# Antibody variants against a DUF982 domain-containing protein

The target is a DUF982 domain-containing protein from an Alphaproteobacteria bacterium.

Target sequence: MVWHGWEPDPITDPAASDVLAAYEAATEAHLPTVDCYLAGVEAWHRAHPDQSGPYARKQAVAVILGAKVSLRIPDE

Starting antibody Fv, with heavy (H:) and light (L:) chains each numbered sequentially: VH: QVQLVQSGAEVKKPGASVKVSCKAFGYRFLVHDIHWVRQAPGQGLEWVGWIYPFLGDTNYAQKFQGRVTMTRDTSISTAYMELSRLRSDDTAVYYCARMDDDTFGLDIWGQGTMVTVSS VL: DIQMTQSPSSVSASVGDRVTIACRASESINKNLNWYQQRPGKAPQLLIYAASSLQSGVPSRFSGSGSGTDFTLTINSLQPEDFATYYCQQSNDEPYTFGGGTKLEIK

Predicted structure:
Amino acid sequence: MVWHGWEPDPITDPAASDVLAAYEAATEAHLPTVDCYLAGVEAWHRAHPDQSGPYARKQAVAVILGAKVSLRIPDE
Amino acid sequence: QVQLVQSGAEVKKPGASVKVSCKAFGYRFLVHDIHWVRQAPGQGLEWVGWIYPFLGDTNYAQKFQGRVTMTRDTSISTAYMELSRLRSDDTAVYYCARMDDDTFGLDIWGQGTMVTVSS
Amino acid sequence: DIQMTQSPSSVSASVGDRVTIACRASESINKNLNWYQQRPGKAPQLLIYAASSLQSGVPSRFSGSGSGTDFTLTINSLQPEDFATYYCQQSNDEPYTFGGGTKLEIK
């Protein structure tokens, strides 16, 4: 599956809330930072099972990083 | 230090299968894709495919679809490539290499595994 | 599949020379192009990623340029250790195809 450069921001995808919930739950469980991000990747891939793992990783990371600066500008 | 260590050379007959291992040291195995690249004697590099260790999903070059299987055992940080129905033009050095998430370059390579297919 | 065409297939040069190696993609790959060096009997090593970014530890005499379909690797002031085979690879879309290679030999 090939995506173009004007793809929607992953924060607007319905899976974004699942990614953040999984990330936060792993953080609350005091897992290492990498494992918290991997929990987000799994959540994105579960919602989009037709997407590749590397693509799901990219989207989940973008969601998590965007949320860490979410009080700023939506188009960062 | 970060390295990939591959299994030893193999000699096979046509029609057989070979399974090459690639053990990761010094980094989080789950985080980075492992790519497999082969090189026939005196020839160029040919991309075979990748595996993402966390999810276990794969992508294979069309040429190998149906004959190659990439797997991993996350408990020992090891990736595998199995190639079946071998023929003489599968004779090559098979490399595993890590793709770096930031650069999308293959920044760490295994030492290579020579697979010789002869009758 | 994206085809990667490398030229020349071989080049002879002397220590101190400047050499330019070309790589062309069959469709736009933006800047998603890597360069590798392979010495005889050794695994390839990453030189340049993202068309122009030098990998850590790579000497500054190596440089890359290009975007879209046309890319070059330039080696300024060749050293004895630079006589090797060079490969481009696109990282834009699977399969992540390589160019055919350019063998750099001592004149």

Nothing here was measured: all structures and outcomes are computed predictions.

## 1. H:Y52F

Q: What does H:Y52F, in CDR-H2, do to the starting design?

A: It is predicted to destabilize the complex greatly, so the start remains the incumbent, the best design so far. H:Tyr52 rests against target Gly53, Pro54 and Arg57, whereas the mutant cannot be placed with confidence. Phenylalanine keeps the ring, which suggests that the hydroxyl matters.

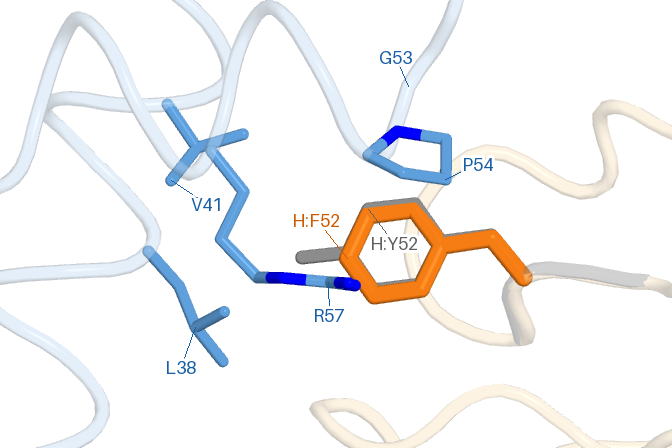
H:Y52F laid onto the incumbent's pose, with the old side chain gray, the new one orange, and target Leu38, Val41, Gly53, Pro54 and Arg57 blue. Each close-up shows one of several predicted models, with close polar atoms joined by dashes; the text goes by what most predictions agree on, which may be fewer bonds.

## 2. H:D101K

Q: How does the charge reversal H:D101K, in CDR-H3, fare?

A: It is far inferior to the incumbent by the score. H:Asp101 lies against target Arg57 and forms a salt bridge with it, while the mutant has no reliable pose. Lysine probably turns that attraction into repulsion.

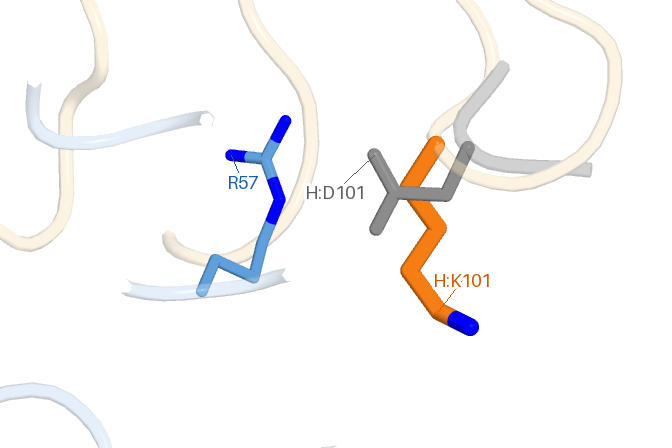
H:D101K overlaid on the incumbent's pose, beside target Arg57.

## 3. H:F54I

Q: What follows from H:F54I in CDR-H2?

A: The mutant underperforms the incumbent in silico. H:Phe54 covers target Leu38, Val41 and Glu42, and with isoleucine the binder's placement becomes uncertain. Both residues are hydrophobic, but a broad ring may span this helical surface better than a smaller, branched chain.

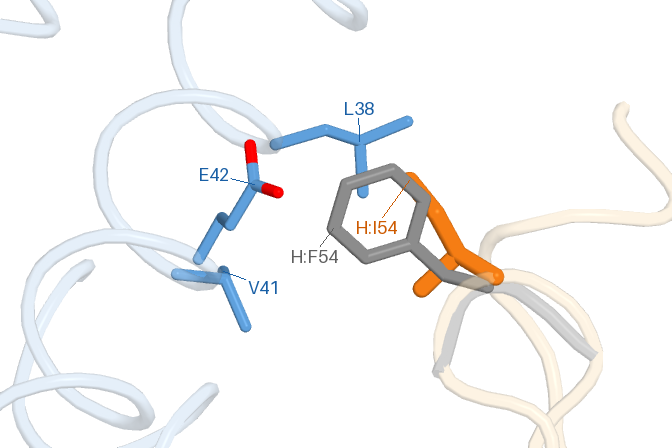
H:F54I on the incumbent's pose, with target Leu38, Val41 and Glu42.

## 4. H:V31A

Q: How does H:V31A, in CDR-H1, compare with the incumbent?

A: It is superior by the score and becomes the new incumbent. H:Val31 only grazes target Val34 and Arg57; alanine grazes both, and target Leu38 as well. A smaller side chain may let the loop settle more comfortably, though such faint contacts are thin evidence.

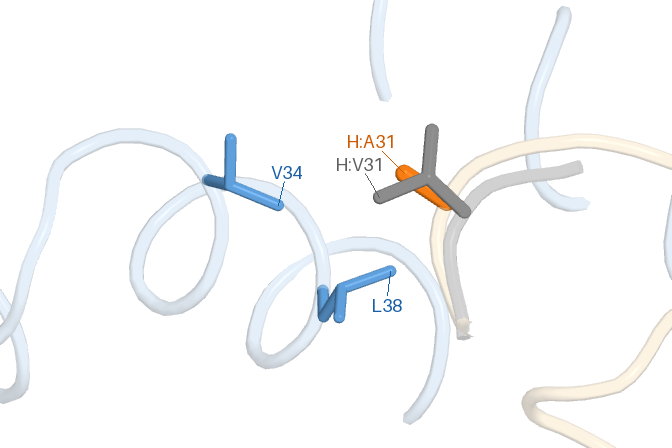
H:V31A near target Val34 and Leu38.

## 5. H:R28N

Q: With H:Ala31 in place, what is the effect of H:R28N in CDR-H1?

A: The substitution is predicted to destabilize the complex and is dropped. H:Arg28 leans on target Val34 and makes a salt bridge with target Asp35. Asparagine holds no lasting contact, and the binder adopts another pose. A short, neutral amide seems to lack the reach and charge for this job.

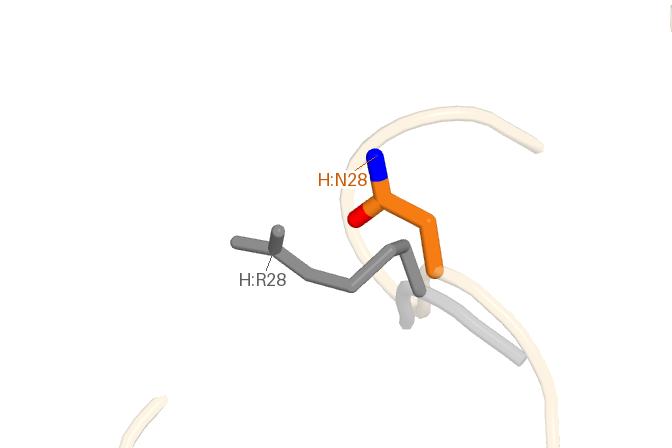
H:R28N with the old binder laid onto the new pose, and no target residue near enough to draw.

## 6. H:F104G

Q: What happens when H:F104G removes a side chain from CDR-H3?

A: This mutant outperforms the incumbent in silico and replaces it. Neither H:Phe104 nor the glycine touches the target consistently, so contacts do not explain the gain. Less bulk or a freer backbone might help the loop that carries H:Asp101.

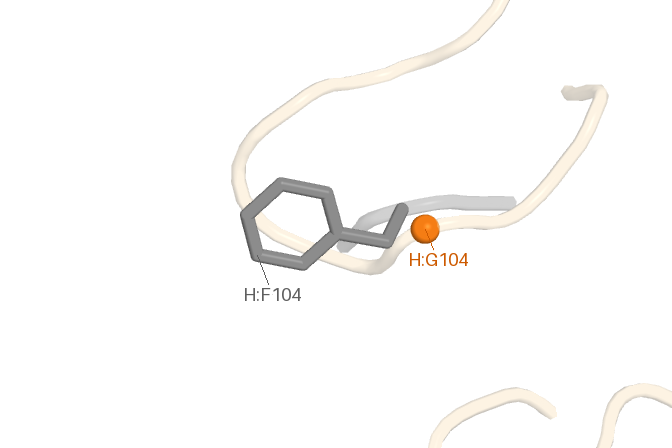
H:F104G, with no target residue close enough to show.

## 7. H:W50Y

Q: H:W50Y exchanges one aromatic residue for another in CDR-H2. What results?

A: By the score, the mutant is far inferior, and the incumbent stands. H:Trp50 sits against target Pro54, while tyrosine merely brushes target Arg57 in an altered pose. Proline rings pair well with aromatic faces, and the larger indole probably offers the better seat.

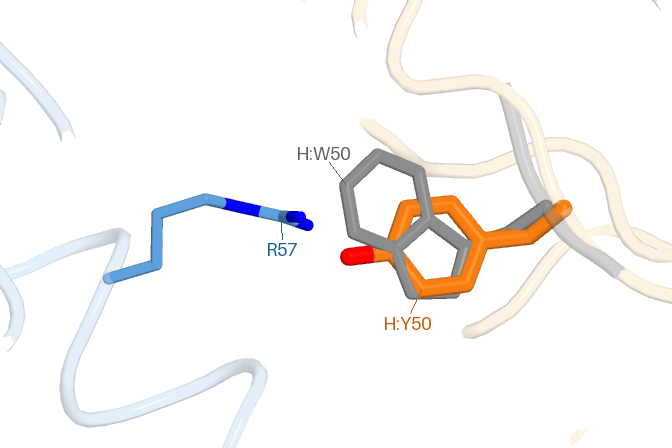
H:W50Y and target Arg57, with the old binder superimposed on the new pose.

## 8. H:R28L

Q: How does the CDR-H1 substitution H:R28L perform?

A: It underperforms the incumbent in silico by a wide margin. Arginine engages target Val34 and Asp35, but leucine yields no trustworthy pose. Leucine could in principle suit the valine, so the likelier problem is the missing salt bridge to the aspartate.

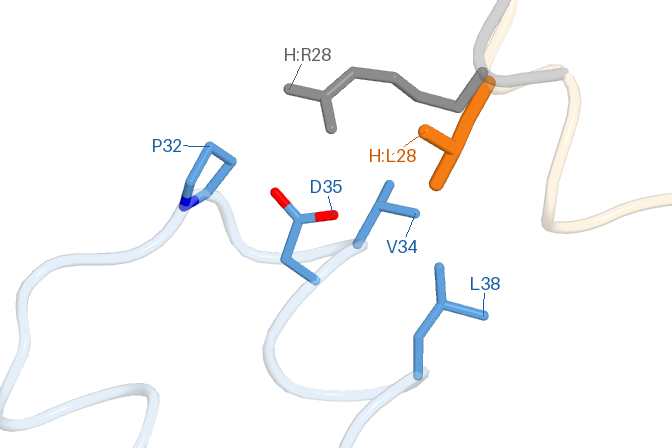
H:R28L on the incumbent's pose, with target Pro32, Val34, Asp35 and Leu38.

## 9. H:Y52D

Q: What does H:Y52D do in CDR-H2?

A: It is predicted to destabilize the complex severely, leaving the incumbent in place. H:Tyr52 lies across target Gly53, Pro54 and Arg57, and the mutant finds no convincing arrangement. Although an acid might attract that arginine, it apparently cannot replace tyrosine. Taken with H:Y52F, this suggests that the site needs the whole phenol group.

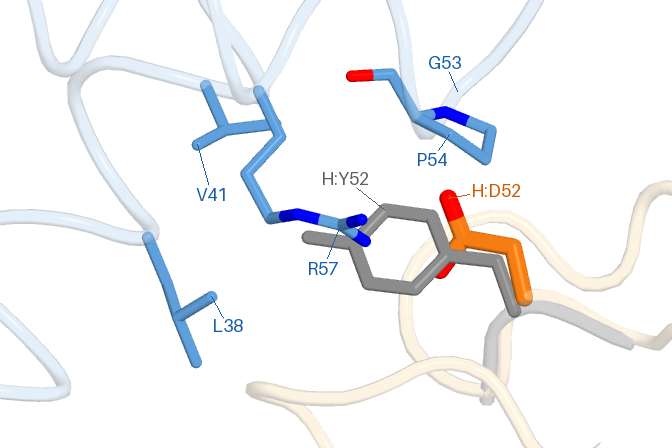
H:Y52D on the incumbent's pose, among target Leu38, Val41, Gly53, Pro54 and Arg57.

## 10. H:M99Y

Q: What is the effect of H:M99Y in CDR-H3?

A: The substitution is predicted to stabilize the complex, and it joins H:V31A and H:F104G in the incumbent. Methionine and tyrosine both make only glancing contact with target Arg57, which leaves the gain unexplained. One possibility is that the stiffer ring supports the loops around that arginine.

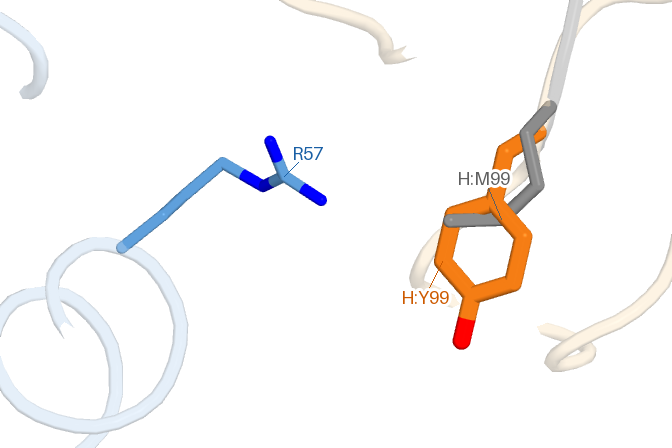
H:M99Y beside target Arg57.

## 11. H:D101N

Q: How does H:D101N, from acid to amide in CDR-H3, compare?

A: It is inferior to the incumbent by the score. Asparagine still lies against target Arg57, but a hydrogen bond takes the place of the salt bridge. Since the two side chains are similar in shape, the negative charge appears to matter, consistent with the larger loss for lysine.

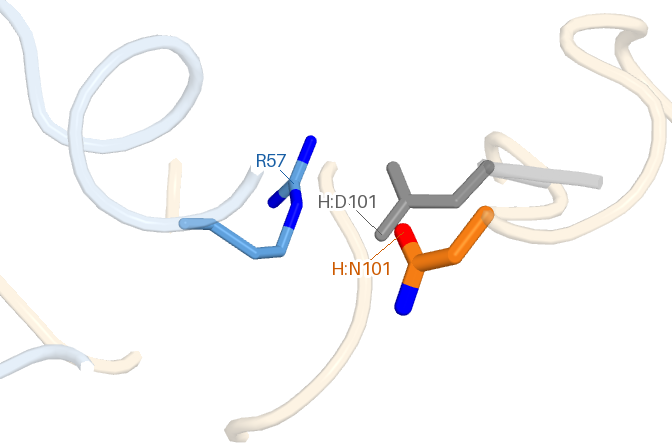
H:D101N next to target Arg57.

## 12. H:W50Y with H:Tyr99

Q: How does H:W50Y fare now that the incumbent carries H:Tyr99?

A: It again underperforms heavily in silico and is discarded. This time tyrosine keeps tryptophan's contact with target Pro54, but H:Asp33 loses its own contact with that proline. The indole may therefore help position its neighbours as well as meet the target.

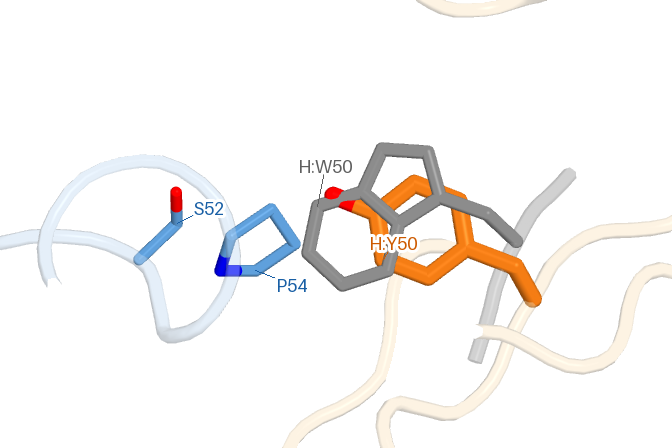
H:W50Y with target Ser52 and Pro54.

## 13. H:D33Y

Q: What follows from H:D33Y in CDR-H1?

A: The mutant is far inferior to the incumbent by the score. H:Asp33 touches target Pro54 and forms a salt bridge with target Arg57; with tyrosine, no dependable pose emerges. Lost charge and added bulk could both contribute, and this substitution cannot separate them.

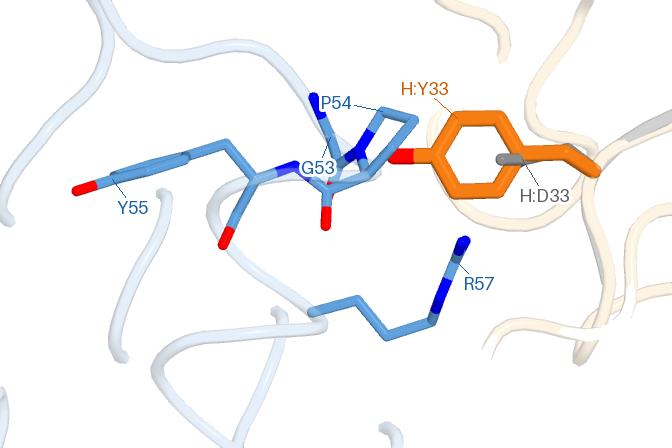
H:D33Y on the incumbent's pose, with target Gly53, Pro54, Tyr55 and Arg57.

## 14. H:R28S

Q: What happens with H:R28S in CDR-H1?

A: Serine is predicted to destabilize the complex greatly, so the incumbent keeps arginine. The contacts with target Val34 and Asp35 give way to an uncertain placement. Serine is polar, but it is uncharged and probably too short to reach the aspartate.

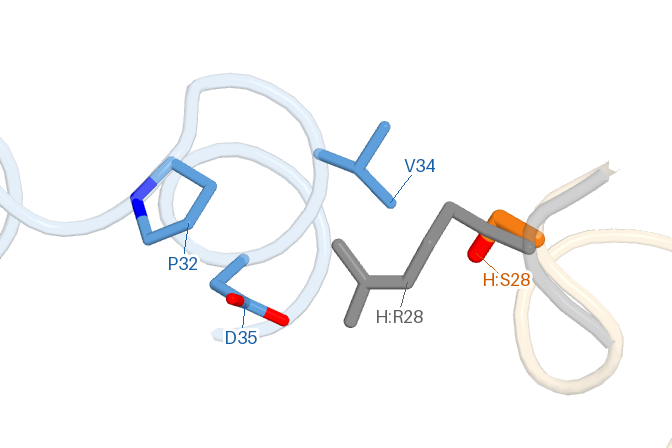
H:R28S on the incumbent's pose, near target Pro32, Val34 and Asp35.

## 15. L:N30S

Q: What does L:N30S do in CDR-L1?

A: The mutant is about level by the score, and the incumbent is retained. L:Asn30 skims target Trp3, while serine makes no persistent contact. That light touch seems to contribute little.

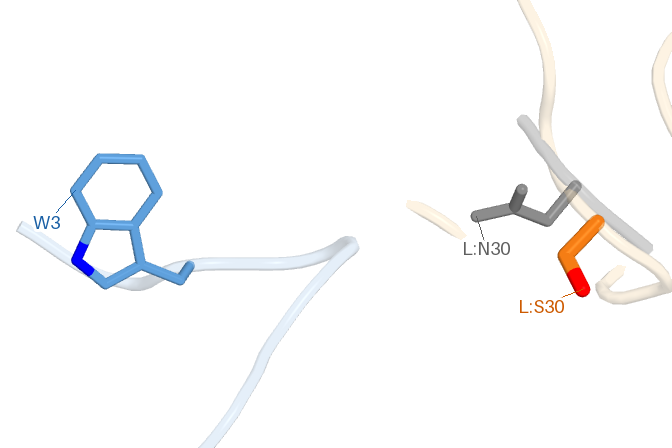
L:N30S near target Trp3.

## 16. H:R28T

Q: How does H:R28T, in CDR-H1, perform?

A: In silico it greatly underperforms the incumbent. Where arginine meets target Val34 and Asp35, threonine leaves the binder without a credible pose. Like asparagine, leucine and serine, it lacks arginine's length and positive charge, a plausible common cause of their losses.

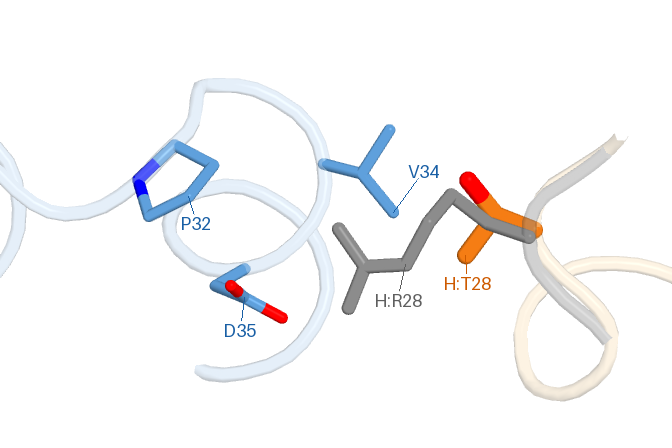
H:R28T on the incumbent's pose, near target Pro32, Val34 and Asp35.

## What this target wants from a binder

The best design overall is mutant 10, which carries H:V31A, H:F104G and H:M99Y. It is far superior to the start by the score, and its interface is predicted with confidence.

Final sequence: VH: QVQLVQSGAEVKKPGASVKVSCKAFGYRFLAHDIHWVRQAPGQGLEWVGWIYPFLGDTNYAQKFQGRVTMTRDTSISTAYMELSRLRSDDTAVYYCARYDDDTGGLDIWGQGTMVTVSS VL: DIQMTQSPSSVSASVGDRVTIACRASESINKNLNWYQQRPGKAPQLLIYAASSLQSGVPSRFSGSGSGTDFTLTINSLQPEDFATYYCQQSNDEPYTFGGGTKLEIK

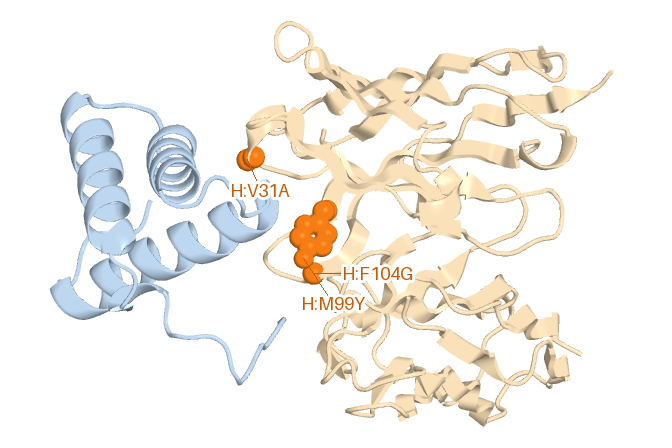
The whole final complex, with the target pale blue, the binder pale orange, and the side chains that differ from the start as orange spheres.

The predictions favor an interface carried by the heavy chain, with complementary charges at two sites. The acids H:Asp33 and H:Asp101 pair with target Arg57, and the long, positive H:Arg28 pairs with target Asp35 while resting on target Val34.

They also favor particular aromatic residues in CDR-H2: H:Trp50 against target Pro54, H:Tyr52 across target Gly53, Pro54 and Arg57, and H:Phe54 over target Leu38, Val41 and Glu42. In the model, H:Leu30 meets target Leu38, H:Leu55 meets target His45, and H:Asp57 hydrogen-bonds to the backbone of target Gly53, although no mutant tests these positions.

The predicted gains come where direct contact is faint or absent, with a small H:Ala31, an aromatic H:Tyr99 and a flexible H:Gly104. The changes to avoid are neutralizing or reversing the salt-bridging charges and trimming the CDR-H2 aromatics, even by substitutions as conservative as H:Y52F or H:W50Y.